Substitutions in a nanobody against a gammaproteobacterial ABC transporter ATP-binding protein

Target sequence: MKKIINHTLLMFLLFVSKSSFAADTYISGKLVDITSVQQGLLIRIEGYQVPTTCPNPHNWGWMLIPEENKTMISVALAMWTQGKTNATIYTSGTKSGFCQVEQYDPHH

Starting nanobody (VHH) sequence: QVKLEESGGGLVQAGGSLRLSCAASGSVSDILRVGWFRQAPGKEREFVADIRWSSGSAYYADSVKGRFTIYRDNYKNTVYLQMNSLKPEDTAVYYCNALLGNSLKLYWGQGTQVTVSS

A model of the two together, with the target as the first chain:
Amino acid sequence: MKKIINHTLLMFLLFVSKSSFAADTYISGKLVDITSVQQGLLIRIEGYQVPTTCPNPHNWGWMLIPEENKTMISVALAMWTQGKTNATIYTSGTKSGFCQVEQYDPHH
Amino acid sequence: QVKLEESGGGLVQAGGSLRLSCAASGSVSDILRVGWFRQAPGKEREFVADIRWSSGSAYYADSVKGRFTIYRDNYKNTVYLQMNSLKPEDTAVYYCNALLGNSLKLYWGQGTQVTVSS
């Protein structure tokens, strides 16, 4: 009569890793200022606020649309020239010391 | 590189006026914006006003609109902040800042104290 030796592995660890950050916070407002620089388009809205998760050093209110995001810059400029400056702006992280715009969503 | 030097701060009674100066030197042709910022004790530095270096177009925080005027001397590399109808809540160290368009670097002055007594 031979006994079977059982080995039980008890530990199953579930690792839940955080997803990479996407823009979880946004702000809606009216563009009141733009300026073009080598790094992209600097924009700010009336009231000089940014999304709450984005740093707004000194309450200056600048946000940067990176120069590589040419479609987003073109949409912002097209709406600006038409006076249709209300938008929802989504940000994620910083670039060149400014809040980095991830989406620019104009309101019809 | 840009160097900024503030002057014109002081003690003034509520309702009074002061003019701050920000003298810029160095690579002044690279300046995009010059701004005035202030920091009260125990508070973060906050935006007051800025000006486009090239055109003189001015922008103001809501708290100072109608009381403060930012302008540039066309013959000097100097930006002024005219502060009228001063209130005790305007008491702060005032800093000028230059934003350079080619690098997006920020250059700060050392600050000038403004004290508004009631």

The site on the target combines strand residues, including Val32 to Ser36, Leu42, Arg44 and Phe98, with loops carrying Val37 to Gln39, Tyr48, His58, Trp60 and Trp62. It offers a largely aromatic surface alongside two opposite charges, Asp33 and Arg44. The starting binder meets it with all three CDRs and with framework residues such as Phe37, Phe47 and Trp108.

Numbering is sequential along each chain and follows no antibody scheme. Each design is made from, and compared with, the best so far, called the incumbent. All structures and binding outcomes here are computational estimates, and none has been measured.

1. Binder Asn97 to Asp, in CDR3. The asparagine rests against target Trp60. The design ranks higher than the start and becomes the incumbent. Asp97 keeps the Trp60 contact and also touches target His58, forming a hydrogen bond with it. Elsewhere, binder Arg33 reaches target Trp60 and binder Leu99 reaches target Trp62, while some framework contacts with His58 go. A carboxylate is a good acceptor for a histidine ring, which may explain the gain in this sequence context.

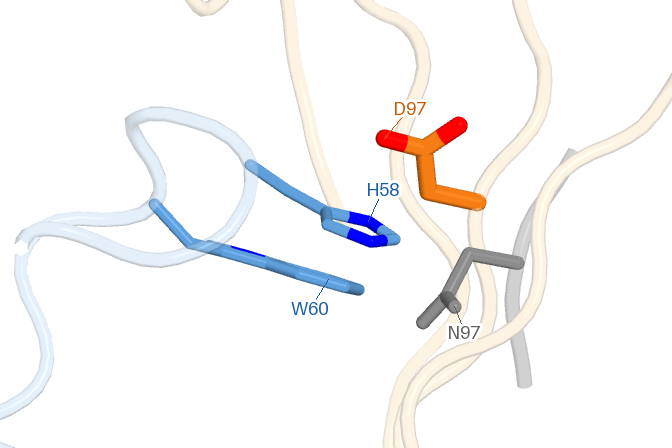
Binder Asn97 to Asp, with the old side chain in gray, the new one in orange, and target His58 and Trp60 in blue. Each close-up shows one of several predicted models, with close polar atoms joined by dashes; the text counts only contacts that most of the models share.

2. Binder Leu104 to Ala and Leu106 to Ile, both in CDR3. Leu104 touches target Val37, Gln39 and Phe98, and Leu106 touches target Pro57, His58 and Trp60. Predicted affinity increases, and both substitutions are carried forward. Ala104 retains only Val37, while Ile106 lies against Trp60 and Phe98. Binder Asp50 gains a hydrogen bond to target Tyr48, although other CDR2 hydrogen bonds are lost. Less bulk in CDR3 may let the interface settle differently, but neither substitution can be credited separately.

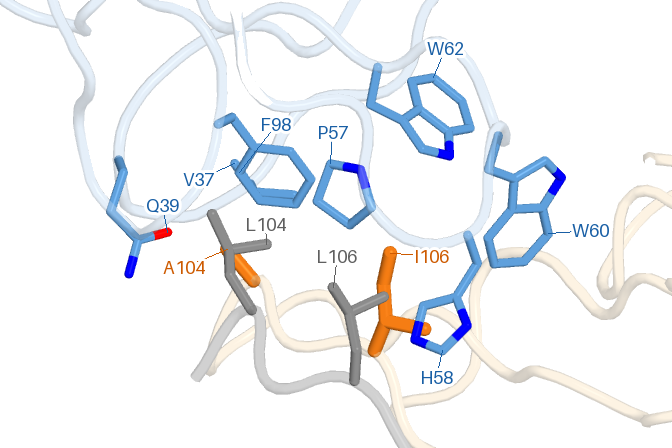
Binder Leu104 to Ala and Leu106 to Ile, among target Val37, Gln39, Pro57, His58, Trp60 and Phe98.

3. Binder Arg33 to Trp in CDR1 and Ala104 to Asn in CDR3. The arginine forms a salt bridge with target Asp33, hydrogen-bonds to the backbone of target Ile34, and lies against target Thr35, Trp60 and Trp62. Ala104 touches target Val37. This design ranks far lower, and the incumbent stays. No reliable complex is predicted, so new contacts cannot be described. Losing the arginine's charge pairing is a plausible cause, though the polar residue at 104 may contribute.

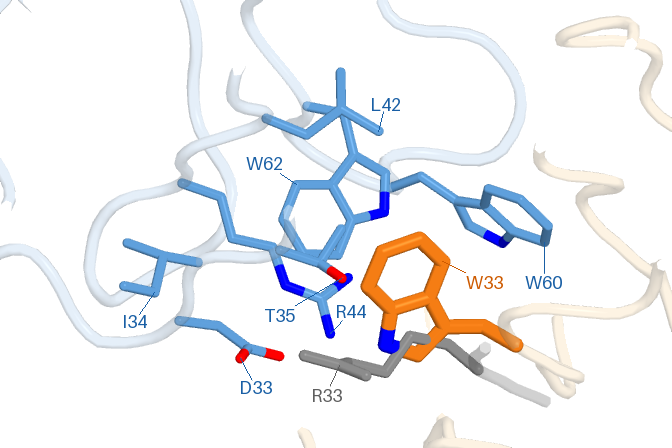
Binder Arg33 to Trp, with target Asp33, Ile34, Thr35, Arg44, Trp60 and Trp62.

4. Binder Asp97 to Val and Ile106 to Phe. Asp97 hydrogen-bonds to target His58 and touches target Trp60, while Ile106 contacts target Trp60 and Phe98. Predicted affinity is essentially unchanged, so the pair is not adopted. Val97 keeps Trp60 but gives up His58, and Phe106 adds target Trp62 to the isoleucine's partners. The added aromatic contact may offset the lost hydrogen bond, or that bond may be worth little here.

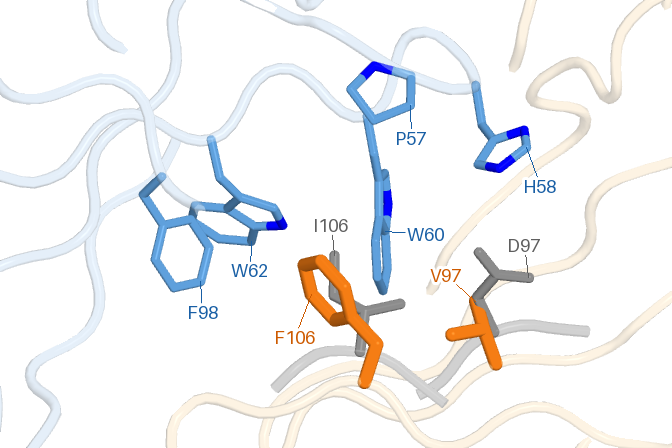
Binder Asp97 to Val and Ile106 to Phe, beside target His58, Trp60, Trp62 and Phe98.

5. Binder Val34 to Ala in CDR1 and Arg52 to Gly in CDR2. Val34 only grazes target Trp60, whereas Arg52 makes a salt bridge with target Asp33 and a hydrogen bond to the backbone of target Val32. Predicted affinity decreases sharply, and both substitutions are dropped. The binder can no longer be placed with confidence. Glycine has no side chain to make either polar interaction, which is the likelier cause, but a structural effect of Ala34 is not excluded.

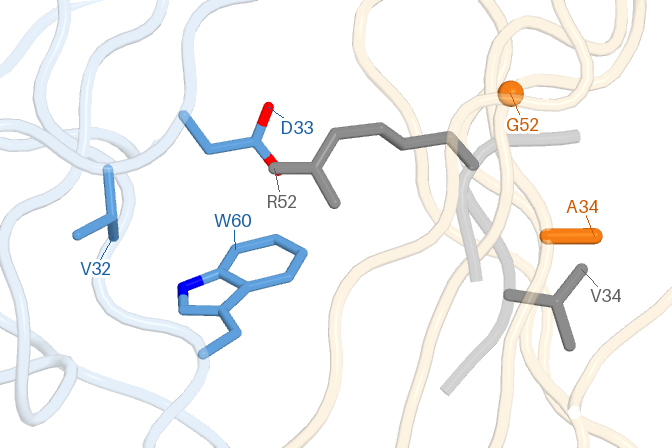
Binder Val34 to Ala and Arg52 to Gly, with target Val32, Asp33 and Trp60.

6. Binder Tyr59 to Thr in CDR2 and Asp97 to Glu in CDR3. Tyr59 leans on target Tyr48, and Asp97 sits against target His58 and Trp60, hydrogen-bonded to the histidine. The result ranks lower than the incumbent and is set aside. Glu97 hydrogen-bonds to both His58 and Trp60, but Thr59 hardly reaches Tyr48, and binder Asp50 loses its hold on that tyrosine too. The losses around Tyr48 may outweigh the new bond, though the two substitutions are not tested apart.

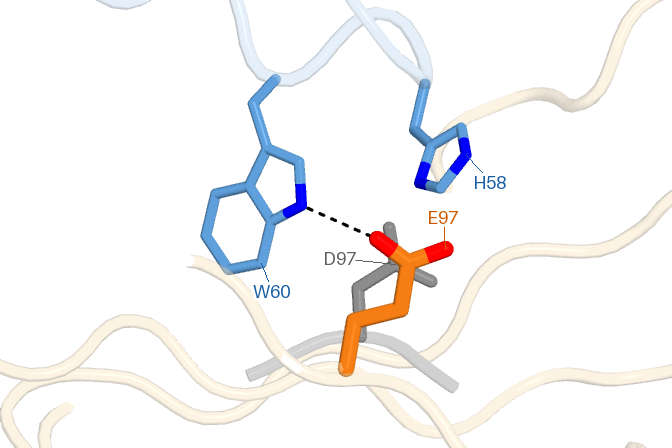
Binder Asp97 to Glu, next to target His58 and Trp60.

7. Binder Leu99 to Trp, in CDR3. The leucine nestles among target Leu42, Trp60 and Trp62. With this single substitution the design ranks far lower, and Leu99 stays. The prediction yields no trustworthy binding geometry. Both side chains are hydrophobic, so the problem is probably size and shape: a rigid indole may not fit the space that leucine fills.

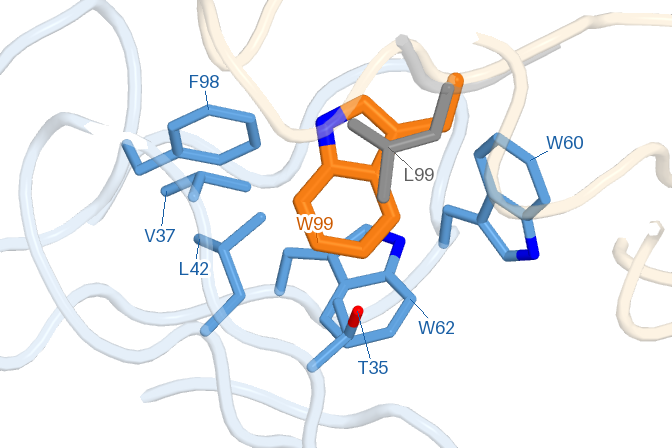
Binder Leu99 to Trp, overlaid on the incumbent's pose, with target Leu42, Trp60, Trp62 and Phe98.

8. Binder Arg52 to Tyr and Leu99 to Val. Arg52 engages target Asp33 and the backbone of target Val32, and Leu99 contacts target Leu42, Trp60 and Trp62. There is a large decrease in predicted affinity, and the incumbent holds. No dependable pose emerges. Tyrosine cannot form the salt bridge, and valine has less reach into the hydrophobic patch, so either or both could be responsible.

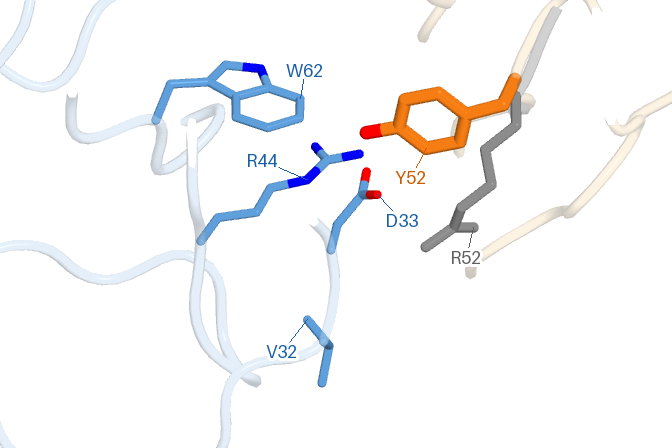
Binder Arg52 to Tyr, overlaid on the incumbent's pose, with target Val32, Asp33, Arg44 and Trp62.

9. Binder Arg33 to Phe in CDR1 and Gly101 to Arg in CDR3. Arg33 pairs with target Asp33, bonds to the target Ile34 backbone, and touches target Thr35, Trp60 and Trp62. Gly101 just brushes target Val37, Gln38 and Gln39. The design ranks much lower and is discarded. Phe33 preserves the packing but neither polar interaction, and Arg101 forms a backbone-to-backbone hydrogen bond with Gln38. Packing alone may be insufficient at binder position 33, but this pair cannot establish that.

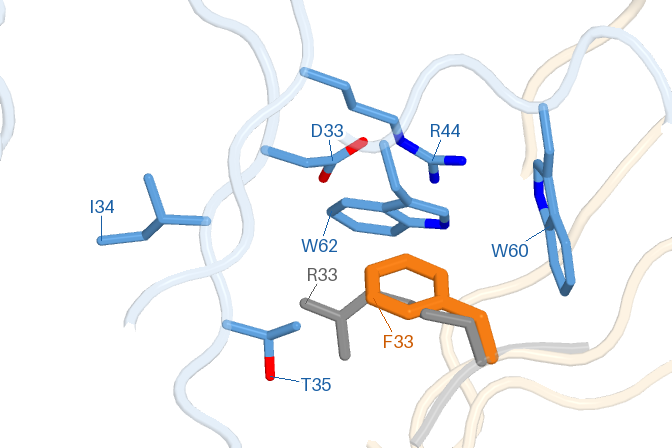
Binder Arg33 to Phe, among target Asp33, Ile34, Thr35, Arg44, Trp60 and Trp62.

10. Binder Gly101 to Arg, alone. The glycine makes only glancing contact with target Val37 to Gln39. Predicted affinity decreases steeply, so glycine is retained. The backbone bond to target Gln38 appears again, while binder Leu32 and Arg33 lose target Thr35 and binder Asp50 loses its bond to target Tyr48. Glycine may allow a loop shape or close approach that arginine cannot. Since this substitution is enough for a large drop, design 9 says little about Phe33 itself.

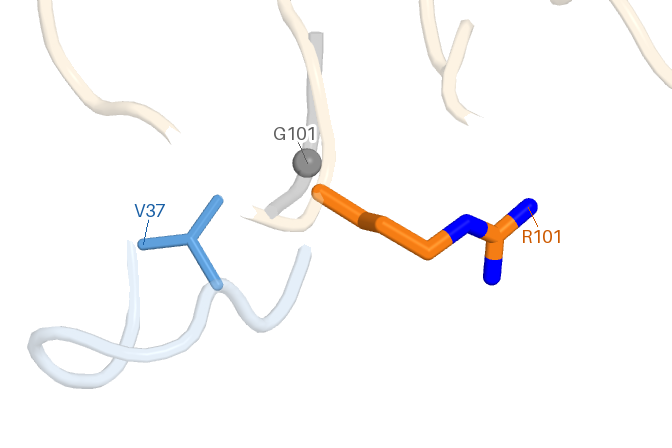
Binder Gly101 to Arg, near target Val37.

11. Binder Asp97 to Asn, restoring the starting residue. The aspartate touches target His58 and Trp60 and hydrogen-bonds to the former. This design ranks higher and takes over as the incumbent, with Ala104 and Ile106 still in place. Asn97 contacts only Trp60, but binder Arg52 now packs against target Asp33, binder Tyr59 bonds to the backbone of target Gly47, and binder Ala104 reaches target Phe98. The contrast with design 1 suggests that the preference at 97 depends on the residues at 104 and 106, and that the His58 bond is dispensable in this setting.

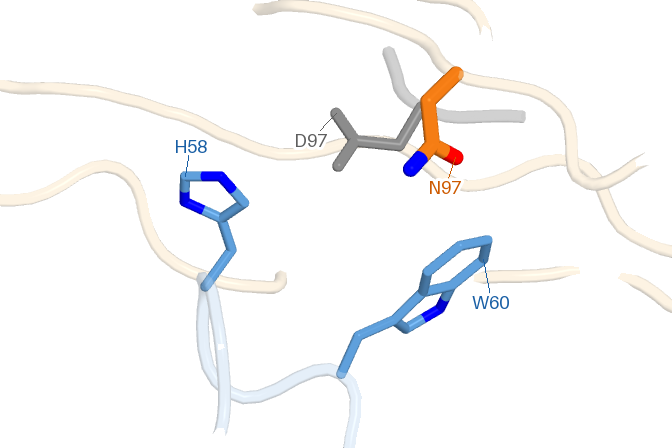
Binder Asp97 to Asn, beside target His58 and Trp60.

12. Binder Arg52 to Lys. The arginine lies against target Asp33, forms a salt bridge with it, and hydrogen-bonds to the target Val32 backbone. Predicted affinity decreases, and the substitution is not kept. Lys52 only skims target Asp33 and Ile34, and binder Asp50 loses its bond to target Tyr48. Positive charge alone seems inadequate, probably because arginine's longer side chain and broad guanidinium group can engage a carboxylate and a backbone carbonyl together.

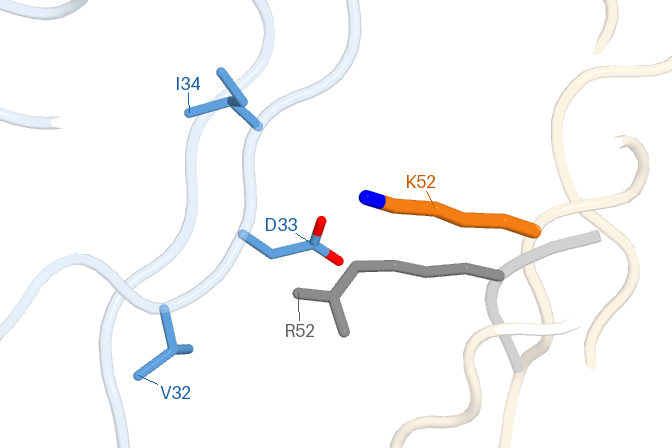
Binder Arg52 to Lys, with target Val32, Asp33 and Ile34.

13. Binder Arg52 to Tyr, alone. The arginine's partners are again target Asp33 and the backbone of target Val32. Against the incumbent the design ranks far lower, and Arg52 remains. Tyr52 hydrogen-bonds to target Thr35, and binder Tyr59 picks up target Asp33, while binder Asp50 parts from target Tyr48. These neutral contacts apparently cannot replace the arginine's interactions. The tyrosine may therefore account for much of the drop in design 8.

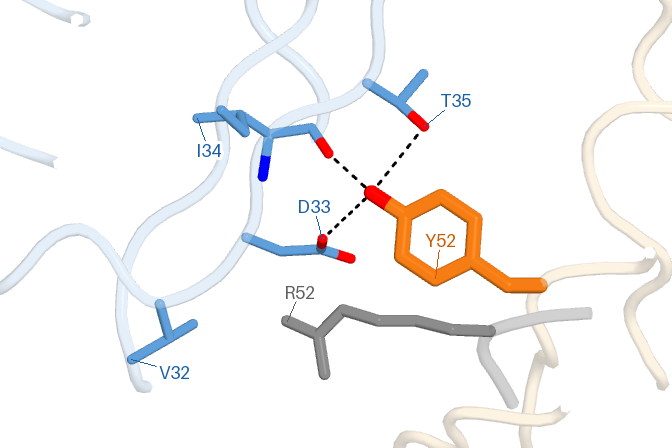
Binder Arg52 to Tyr, alongside target Val32, Asp33, Ile34 and Thr35.

14. Binder Asn97 to Tyr and Ile106 to Trp. Both existing residues rest on target Trp60. Predicted affinity decreases greatly, leaving the incumbent in place. The modelled complex is too uncertain to read for contacts. Two large rings beside the same target tryptophan probably crowd it, although the share of each is unknown.

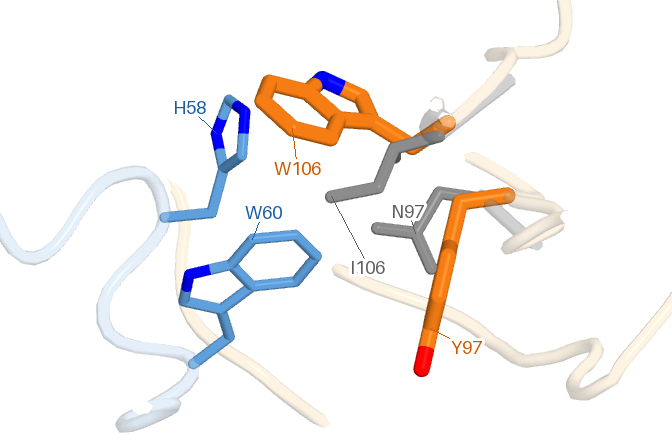
Binder Asn97 to Tyr and Ile106 to Trp, with target His58 and Trp60.

15. Binder Leu99 to Lys and Ser103 to Ala, both in CDR3. Leu99 sits against target Leu42, Trp60 and Trp62, and Ser103 hydrogen-bonds through its backbone to target Gln39. The pair ranks much lower and is not carried forward. No convincing docked arrangement is found. Alanine could in principle keep a backbone bond, so suspicion falls mainly on placing a charged lysine in a hydrophobic patch, though that effect is not isolated.

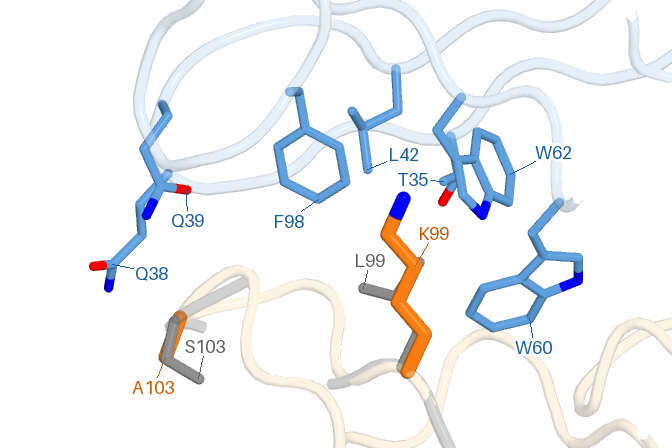
Binder Leu99 to Lys and Ser103 to Ala, overlaid on the incumbent's pose, with target Gln39, Leu42, Trp60 and Trp62.

16. Binder Asn102 to Ser, in CDR3. The asparagine's backbone hydrogen-bonds to target Gln38. The design ranks about level with the incumbent, which is retained. Ser102 makes only faint contact with Gln38, suggesting that this hydrogen bond contributes little to predicted affinity.

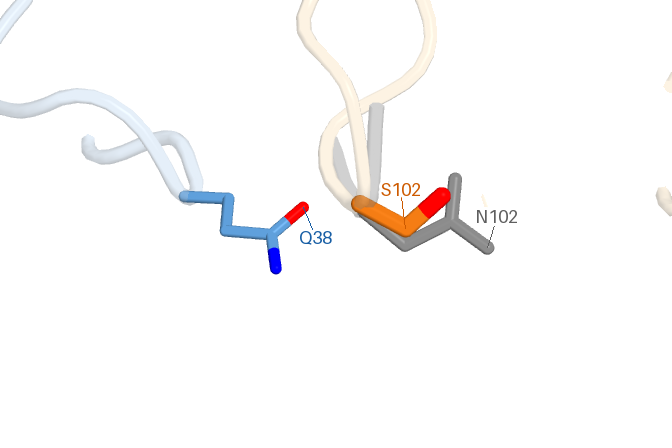
Binder Asn102 to Ser, next to target Gln38.

The best overall is design 11, which ranks far higher than the start and has a confidently predicted interface. Because position 97 returns to asparagine, it differs from the start only by Leu104 to Ala and Leu106 to Ile.

Final nanobody sequence: QVKLEESGGGLVQAGGSLRLSCAASGSVSDILRVGWFRQAPGKEREFVADIRWSSGSAYYADSVKGRFTIYRDNYKNTVYLQMNSLKPEDTAVYYCNALLGNSAKIYWGQGTQVTVSS

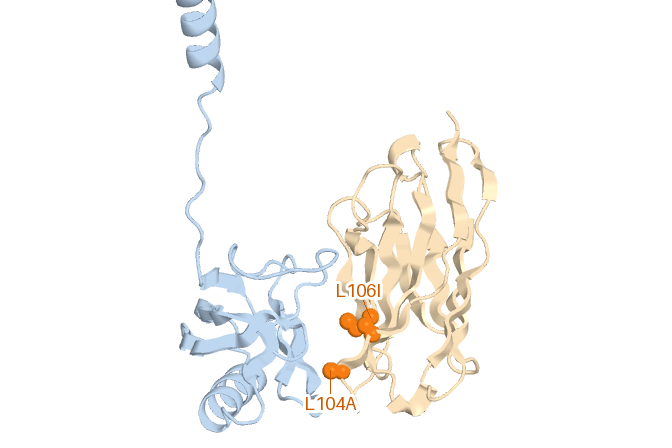
The whole final complex, with the target in pale blue, the binder in pale orange, and the substituted Ala104 and Ile106 side chains as orange spheres.

The predictions favor a binder that pairs with the target's charges and fits closely around its tryptophans. Binder Arg33 and Arg52 both form salt bridges with target Asp33 and bond to the neighboring backbone. The case for arginine is clearest at 52, where even lysine ranks lower, while Arg33 is only ever replaced alongside another substitution. Binder Asp50 pairs with target Arg44 and joins binder Tyr59 in holding target Tyr48.

On the hydrophobic side, the predictions favor a medium aliphatic residue, leucine, at binder position 99 against target Leu42, Trp60 and Trp62, together with the combination of small Ala104 and branched Ile106. With that combination, neutral Asn is preferred to Asp at 97. Glycine is preferred to arginine at 101, and 102 tolerates serine. The binder's framework aromatics Phe37, Phe47 and Trp108 collectively cover target Tyr48, His58 and Trp60, although no design varies them.

The predictions disfavor removing the arginine at binder position 52, placing a large ring at 99 or arginine at 101, and introducing large rings at 97 and 106 together. A charge at 99 is probably also best avoided. An added hydrogen bond is no guarantee of higher predicted affinity, especially when established contacts are lost elsewhere.